# Editing a minibinder against an Arcicella VapC toxin

The target is a type II toxin-antitoxin system VapC family toxin from Arcicella.

Target sequence: MLYFDTDVLINYQFNQNQISHNKAIQIYEQAIKSRAFFTSLLTLQEFSYVAHRIGCPESDIEIMVQDFMLAKPVAYTSTDFIRGIQLAKLIGFQNINDCLHTAIAEHNGCTEIYTFNKSDFQKLQRFTKVKISIL

Starting binder: MEDVYLELQRARREARQNPKNKKIRREARKTIKRGKKEFKKLIKAMGGSDDEIEENLKKGIRLLFKHLEKLLA

Computed backbone of the complex, before any changes:
């Protein structure tokens, strides 16, 4: 399974940068065709907030979230949270959400995380077996 | 099944981002018509019990038809 973080789903749904938008579409469509798309409720929580900040109408946010819910995104567990804290102690608590994304991906057997956020995720690579793919 | 789902996703994304564009709205209506024909063929060919991924894709396709028709009304 391929774990999609928030900024990939934002770039899939919104064209804020044409290059990033096209890349997000390519990666998302490949994951759907291979039945490898994976994400979490943490991602959808962040997605909803970011979409609101972009100015997306409420009904559109609800519809997009409804679509992503069909992939049955996982909730993180207390074990995921504890692992996320361990990672945050290593790379900084300012990145706690990225640490939680990584912990969820680890627990659910994801082989890879897709993100556009190089500065936050590159620090995590040496502390996890999950391949972190900066798009 | 994935191809129908992804084509409808693209059409909705384009129509949402360009709500007053007549060409995009016309293309979206064509995609709905083509998608309904292909969806019916796929449902007929599959028969009885489906796996969970196929069921979720069917639900997604039906929701996409509903949302697109509302968006293009």
């Amino acid at each position: 399974m391929l774990y999609f973080d928030t900024d990939v789903l934002i770039n899939y749904q919104f064209n804020q940068n044409q290059i990033s938008h096209n890349k997000a579409i390519q990666i998302y469509e490949q994951a759907i065709k291979s039945r490898a798309f994976f994400t979490s409720l943490l991602t959808l929580q962040e997605f909803s907030y970011v979409a609101h900040r972009i100015g997306c109408p409420e009904s559109d946010i609800e519809i997009m979230v409804q679509d992503f819910m069909l992939a049955k995104p996982v909730a993180y567990t207390s074990t995921d949270f504890i692992r996320g804290i361990q990672l945050a102690k290593l790379i900084g608590f300012q990145n706690i959400n990225d640490c939680l994304h990584t912990a969820i991906a680890e627990h659910n057997g994801c082989t890879e995380i897709y993100t556009f956020n190089k500065s936050d995720f590159q620090k995590l690579q040496r502390f996890t077996k999950v391949k972190i793919s900066i798009l | 099944m994935e191809d129908v789902y992804l084509e409808l996703q693209r059409a909705r994304r384009e129509a949402r981002q360009n709500p007053k564009n007549k060409k995009i709205r016309r293309e979206a209506r064509k995609t709905i018509k083509r998608g309904k024909k292909e969806f019916k063929k796929l449902i007929k060919a599959m028969g009885g019990s489906d796996d969970e991924i196929e069921e979720n894709l069917k639900k997604g396709i039906r929701l996409l038809f509903k949302h697109l028709e509302k968006l293009l009304a």

Every structure and every change in binding described here is predicted, not measured.

Design 1. Would D3→E likely compromise the binder's hold on the target? Result: Unlikely; the predicted hold stays about the same. In the binder's first helix, D3 only grazes target K33, and the longer glutamate finds no steady partner. Contacts shift elsewhere to no net benefit, so the starting binder remains the parent, the best design so far and the one that receives the next edit.

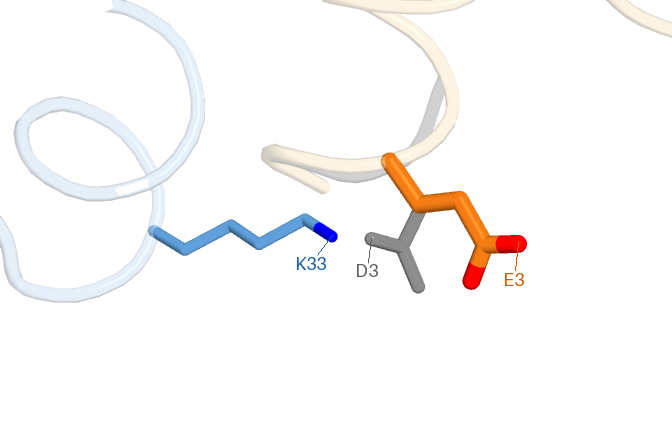
D3→E beside target K33, with the old side chain gray, the new one orange and target residues blue. Here and below, any dashes link polar atoms that lie close in one sampled model; the text follows the consensus of the predictions, so the two can differ.

Design 2. Does E2→P rate as positive, negative or null for affinity? Result: Null, most likely. Binder E2 rests against target I32 and K33 and forms a salt bridge with target R35, whereas proline keeps only the K33 contact. The salt bridge appears dispensable, and the parent is unchanged.

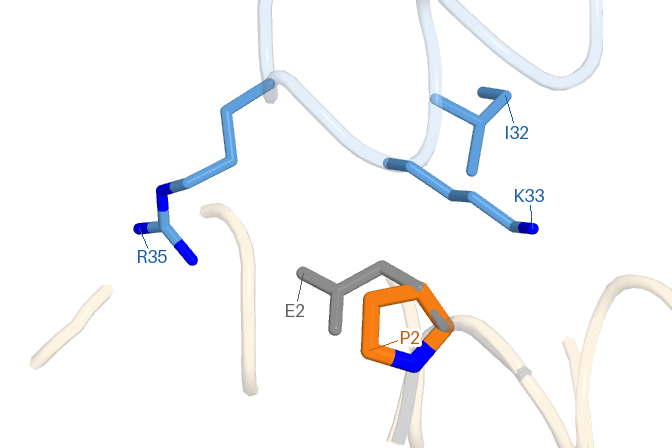
E2→P with target I32, K33 and R35.

Design 3. Is the L6→Q/Q17→Y variant a poorer binder than the parent? Result: Yes, it is predicted to be far poorer. In the parent's first helix, L6 nestles among target Y28, E29, I32 and K33, while Q17 hydrogen-bonds to the backbone of target Q13. The variant cannot be placed reliably on the target, so its contacts are unknown. A polar amide may be a poor substitute for the sheltered leucine, but this design cannot separate the two edits. Both are dropped.

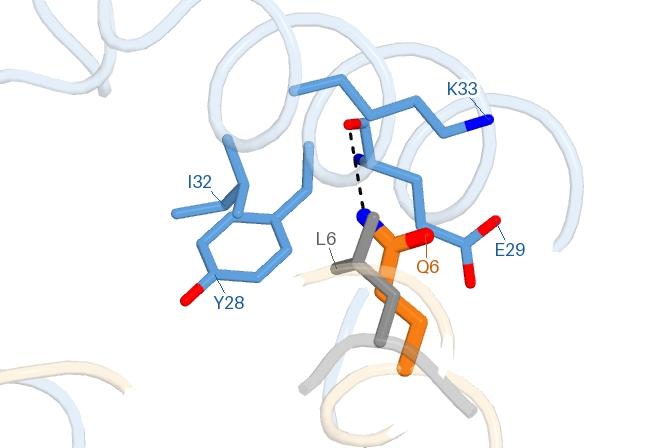
L6→Q with target Y28, E29, I32 and K33.

Design 4. Suppose Q17→N/I53→V were introduced into the binder. What would happen to its binding? Result: Probably little change at all. Each side chain loses a carbon but keeps its role: N17 still bonds to the backbone of target Q13, and V53, in the third helix, still leans on target R35. The parent stays.

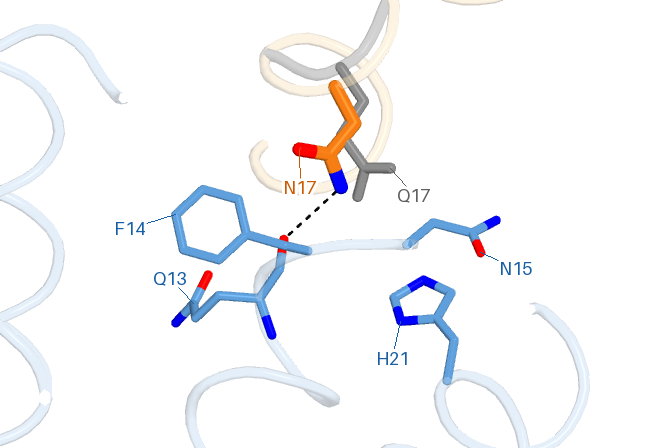
Q17→N with target Q13, F14, N15 and H21.

Design 5. Is binding impaired by E2→R/H67→R? Result: No, it is predicted to be preserved. Binder R2 puts a positive charge near target R35 in place of a salt bridge, but gains a hydrogen bond to the backbone of target I32, which may compensate. In the third helix, R67 touches target I63 and bonds to target Q66, as histidine does. Neither edit is kept.

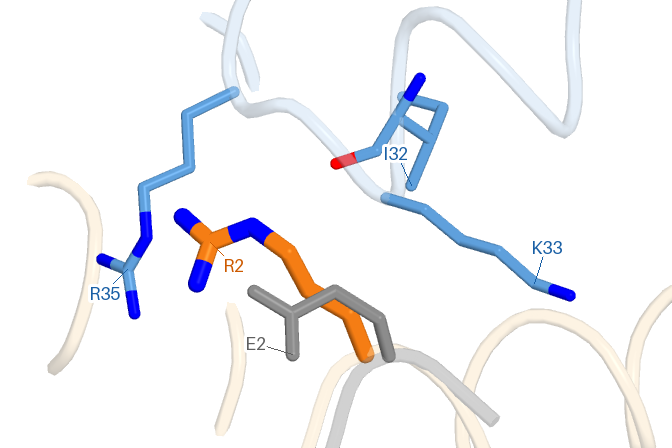
E2→R with target I32, K33 and R35.

Design 6. Would H67→A likely loosen the binder's hold? Result: Unlikely; the modelled hold tightens. Alanine gives up the hydrogen bond to target Q66 but still meets target I63. Elsewhere, binder Y5 gains hydrogen bonds to target Y28 and D67, while binder R12 loses its salt bridge to D67 and binder R16 loses a bond to target Q13. A small side chain may let the helices settle more favorably against the target. This design becomes the parent.

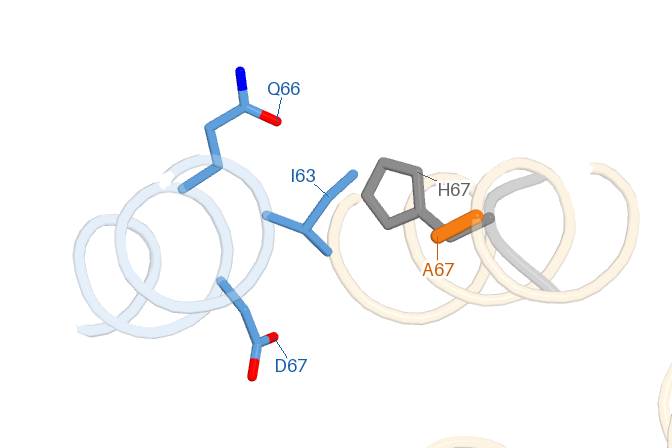
H67→A with target I63, Q66 and D67.

Design 7. Is I53→Y positive, negative or null for affinity? Result: Most likely null. Tyrosine maintains isoleucine's contact with target R35 and adds a hydrogen bond to the backbone of target I32. Such a bond can be worth little when it merely replaces bonds to water. The edit is set aside.

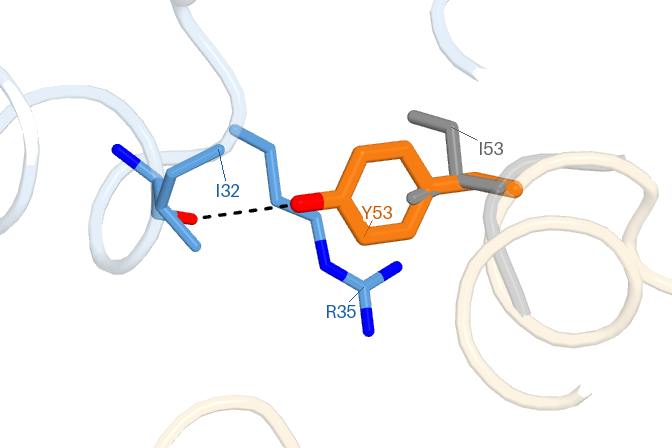
I53→Y with target I32 and R35.

Design 8. Does the Q17→N/L57→N variant bind more poorly than the parent? Result: No, it is predicted to be equivalent. In this parent, Q17 bonds to the backbone of target N15, and the shorter asparagine reaches the backbone of target Q13 instead. In the third helix, L57 only brushes target R35, so little seems lost when N57 makes no lasting contact. The parent stands.

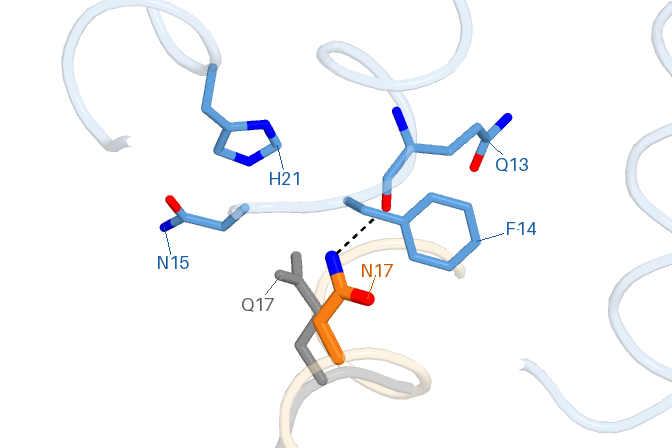
Q17→N beside target Q13, F14, N15 and H21.

Design 9. Suppose the binder carried R12→W. What would happen to its binding? Result: It is predicted to improve. In the first helix, R12 forms a salt bridge with target D60 and lies against target I63. Tryptophan loses the charge pairing but spreads over target D60, I63 and M64, and binder Q9 and R16 pick up hydrogen bonds to target Y12 and Q13, respectively. Covering the nonpolar I63 and M64 with a broad ring plausibly outweighs the salt bridge. This design is the new parent.

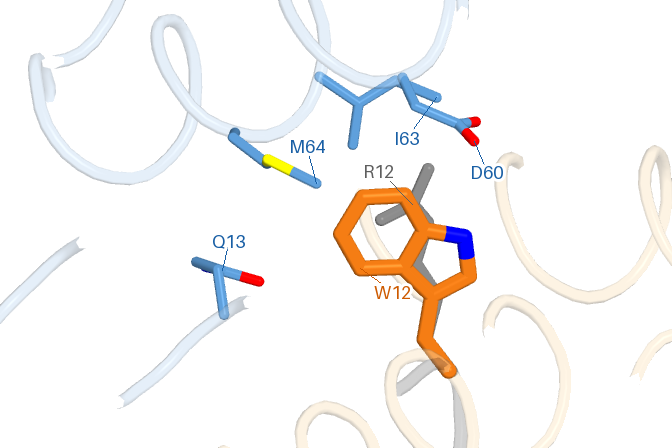
R12→W with target Q13, D60, I63 and M64.

Design 10. With W12 now in the binder, is binding impaired by I53→Y? Result: No, predicted binding is preserved. Tyrosine again lies along target R35 and bonds to the backbone of target I32. The extra bond brings no evident advantage in this parent either, and I53 stays.

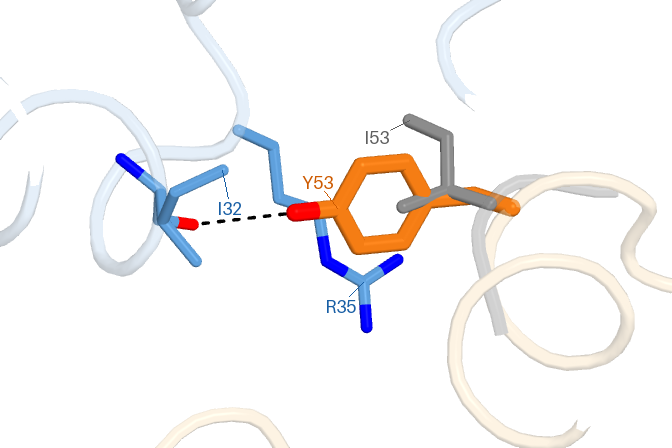
I53→Y beside target I32 and R35.

Design 11. Would L6→G likely compromise the hold on the target? Result: Yes, the hold is predicted to weaken. Glycine loses leucine's contacts with target Y28, E29, I32 and K33. Nearby, binder E2 no longer rests on I32 and K33, and binder Y5 loses its bond to Y28. Leucine appears to anchor this end of the helix, and glycine's flexibility may also destabilize the helix itself. The parent keeps L6.

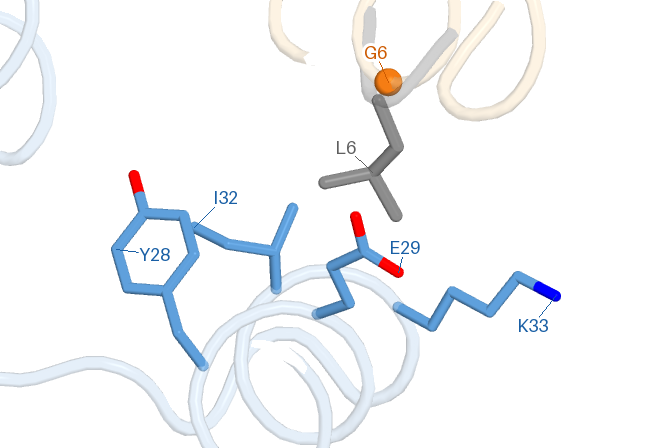
L6→G with target Y28, E29, I32 and K33.

Design 12. How does I53→M/A67→L rate for affinity: positive, negative or null? Result: Strongly negative, by prediction. M53 still touches target R35 and L67 still touches target I63, so the contacts at the edited sites do not explain the drop. Elsewhere, binder W12 loses contact with target D60, and binder R13 with target Q13. Since position 53 tolerates valine and tyrosine, and alanine outperforms histidine at 67, leucine's bulk is the likelier cause, though neither edit is tested alone. Both are discarded.

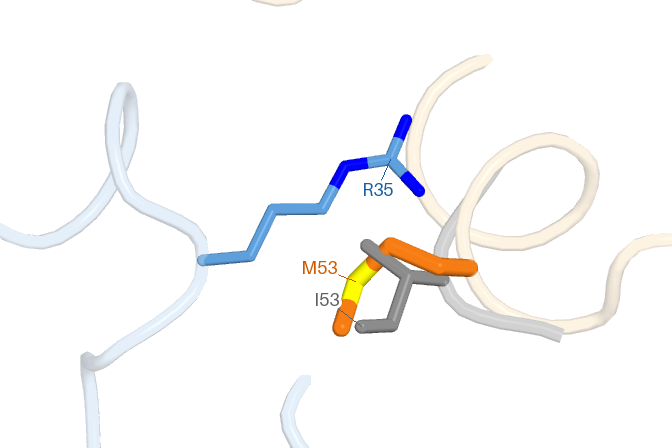
I53→M with target R35.

Design 13. Is the Q9→A/Q17→L variant a poorer binder than the parent? Result: No, it is predicted to be a better one. In the first helix, Q9 hydrogen-bonds to target Y12 and D67, and Q17 to the backbone of target N15. These bonds vanish, leaving A9 in light contact with target Y12 and L17 skimming target Q13, F14, N15 and H21. The contacts do not account for the gain. Both new residues favor helices and spare the cost of stripping water from an amide, which may help, but neither can be credited alone. The pair is carried forward in the new parent.

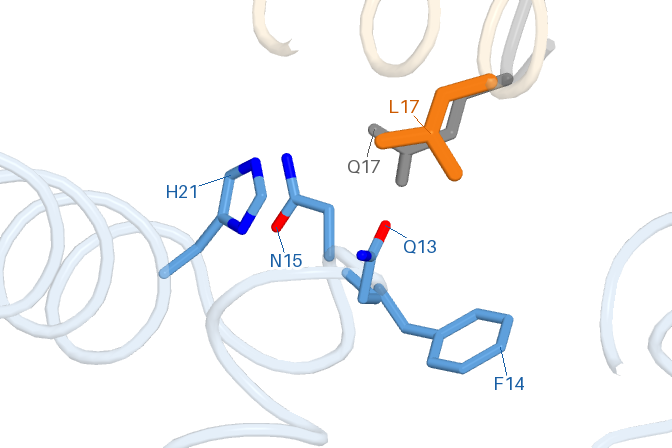
Q17→L with target Q13, F14, N15 and H21.

Design 14. Suppose I53→Y were introduced into this new parent. What would happen to binding? Result: Probably very little. As before, tyrosine keeps the contact with target R35 and adds a bond to the backbone of target I32. The edits in the first helix seem not to alter what this site needs, and I53 is retained.

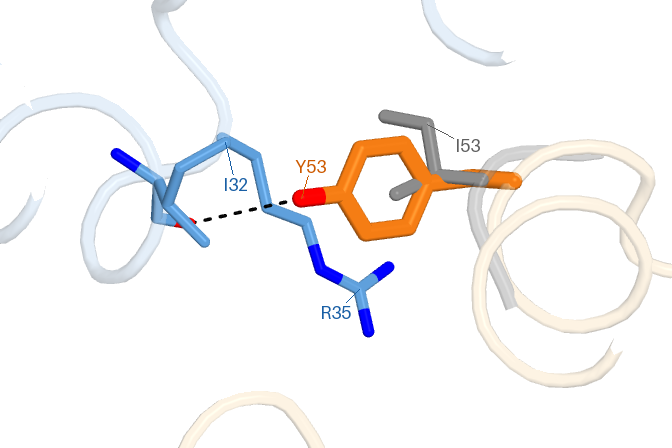
I53→Y near target I32 and R35.

Design 15. Is binding impaired by K59→A? Result: No, it is expected to be preserved. In the third helix, K59 sits against target L70, and alanine does too. Lysine's length and charge seem unnecessary for meeting this nonpolar residue, but removing them offers no gain, so the parent is unchanged.

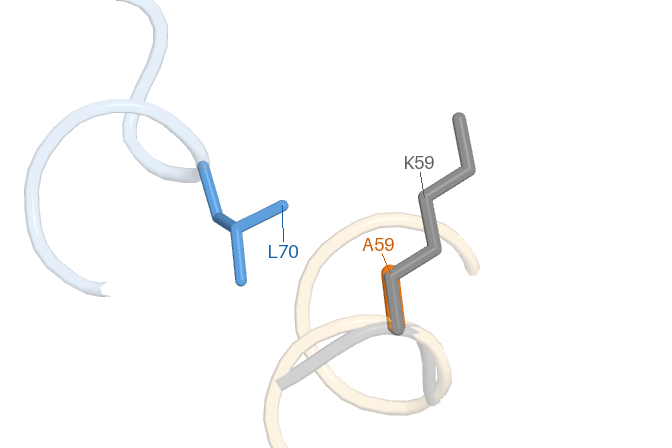
K59→A with target L70.

Design 16. Would S49→N likely weaken the binder's hold? Result: Unlikely; the modelled hold stays about the same. Position 49 lies in a binder loop, where neither serine nor asparagine engages the target consistently. The edit is not kept.

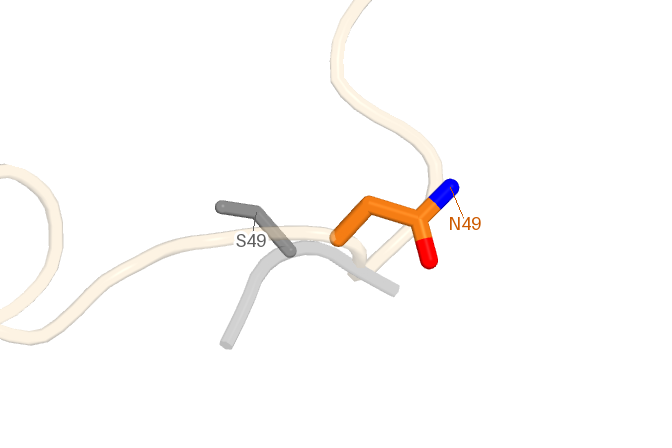
S49→N, with no target residue close enough to be drawn.

Design 17. Does E54→I rate as positive, negative or null for affinity? Result: Null, most likely. In the third helix, E54 forms a salt bridge with target R35, which isoleucine hardly reaches. Binder E2 and D51 also pair with that arginine, which may make this acid redundant. The parent stays.

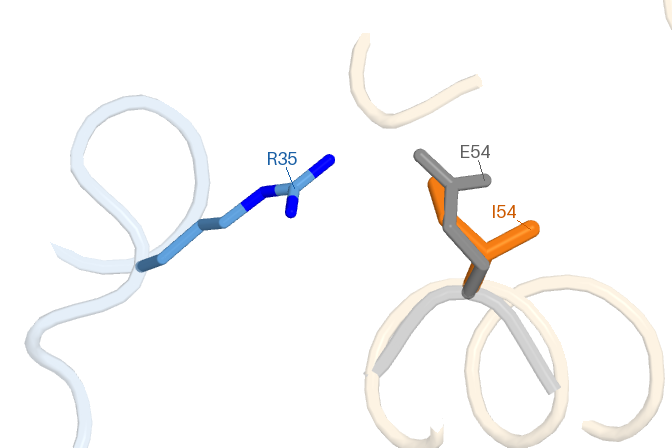
E54→I with target R35.

Design 18. Is the E2→S variant a poorer binder than the parent? Result: No, it is computed to be equivalent. Serine loses the salt bridge to target R35 and has only glancing contact with target I32 and K33. Together with the proline and arginine variants, this suggests that position 2 contributes little despite its contacts. E2 remains.

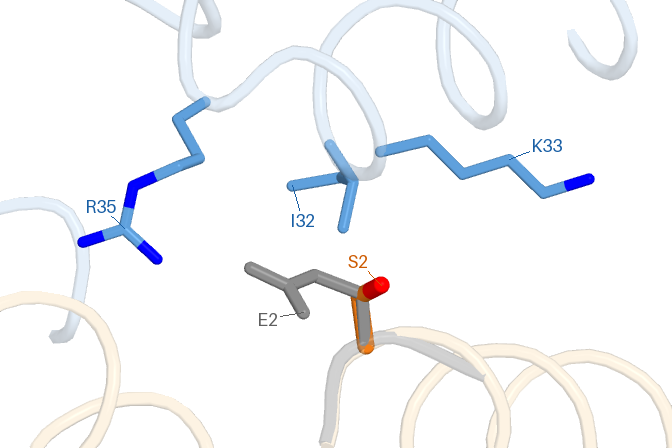
E2→S with target I32, K33 and R35.

Design 19. Suppose the binder received I53→Y/K58→A. What would happen to its binding? Result: Little change is predicted. Y53 again meets target R35 and bonds to the backbone of target I32, while position 58, also in the third helix, has no stable partner as lysine or alanine. Binder E52 gains a salt bridge with target K72, and binder N56 loses its packing against target L70. Neither edit is adopted.

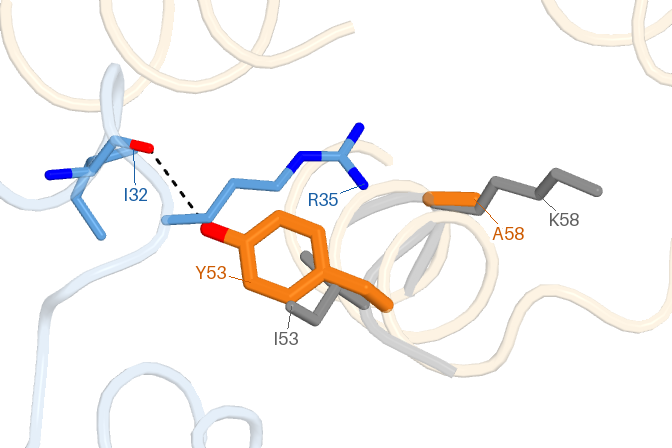
I53→Y/K58→A with target I32 and R35.

The best design overall is design 13, which carries Q9→A/R12→W/Q17→L/H67→A. It is predicted to bind far better than the starting binder, and its interface is modelled with confidence.

Final binder: MEDVYLELARAWREARLNPKNKKIRREARKTIKRGKKEFKKLIKAMGGSDDEIEENLKKGIRLLFKALEKLLA

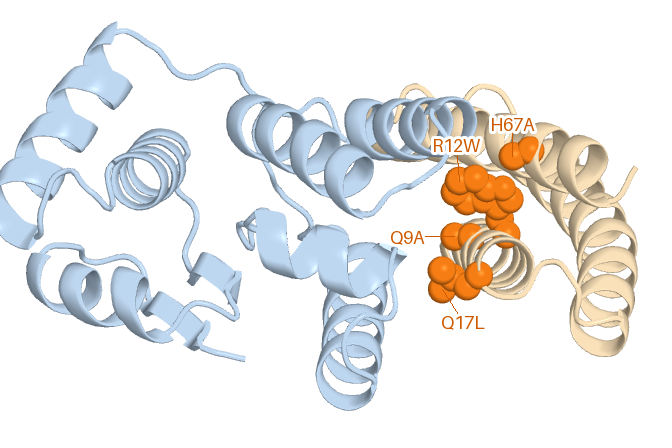
The final complex, with the target pale blue, the binder pale orange and side chains that differ from the start as orange spheres.

The predictions favor a binder that lays its first and third helices against the target's nonpolar side chains. In the first helix, they favor leucine at position 6, beside target I32, and a broad aromatic ring at 12, over target I63 and M64. Alanine at 9 and leucine at 17 are preferred, as a pair, to the glutamines. In the third helix, small alanine does best at 67, against target I63.

Other binder residues support the modelled interface but are never edited, so their needs are untested. Y5 bonds to target Y28 and D67, R10 pairs with target E29, R13 and R16 bond to target Y12 and Q13, respectively, N56 holds target L70, and L63 lies against target Q66 and D67.

The predictions argue against glycine at binder position 6 and, less certainly because the edits come in pairs, against glutamine at 6 or leucine at 67. They give little reason to refine binder positions 2, 53 and 54 around target R35, where adding a hydrogen bond or removing a salt bridge leaves expected binding about the same.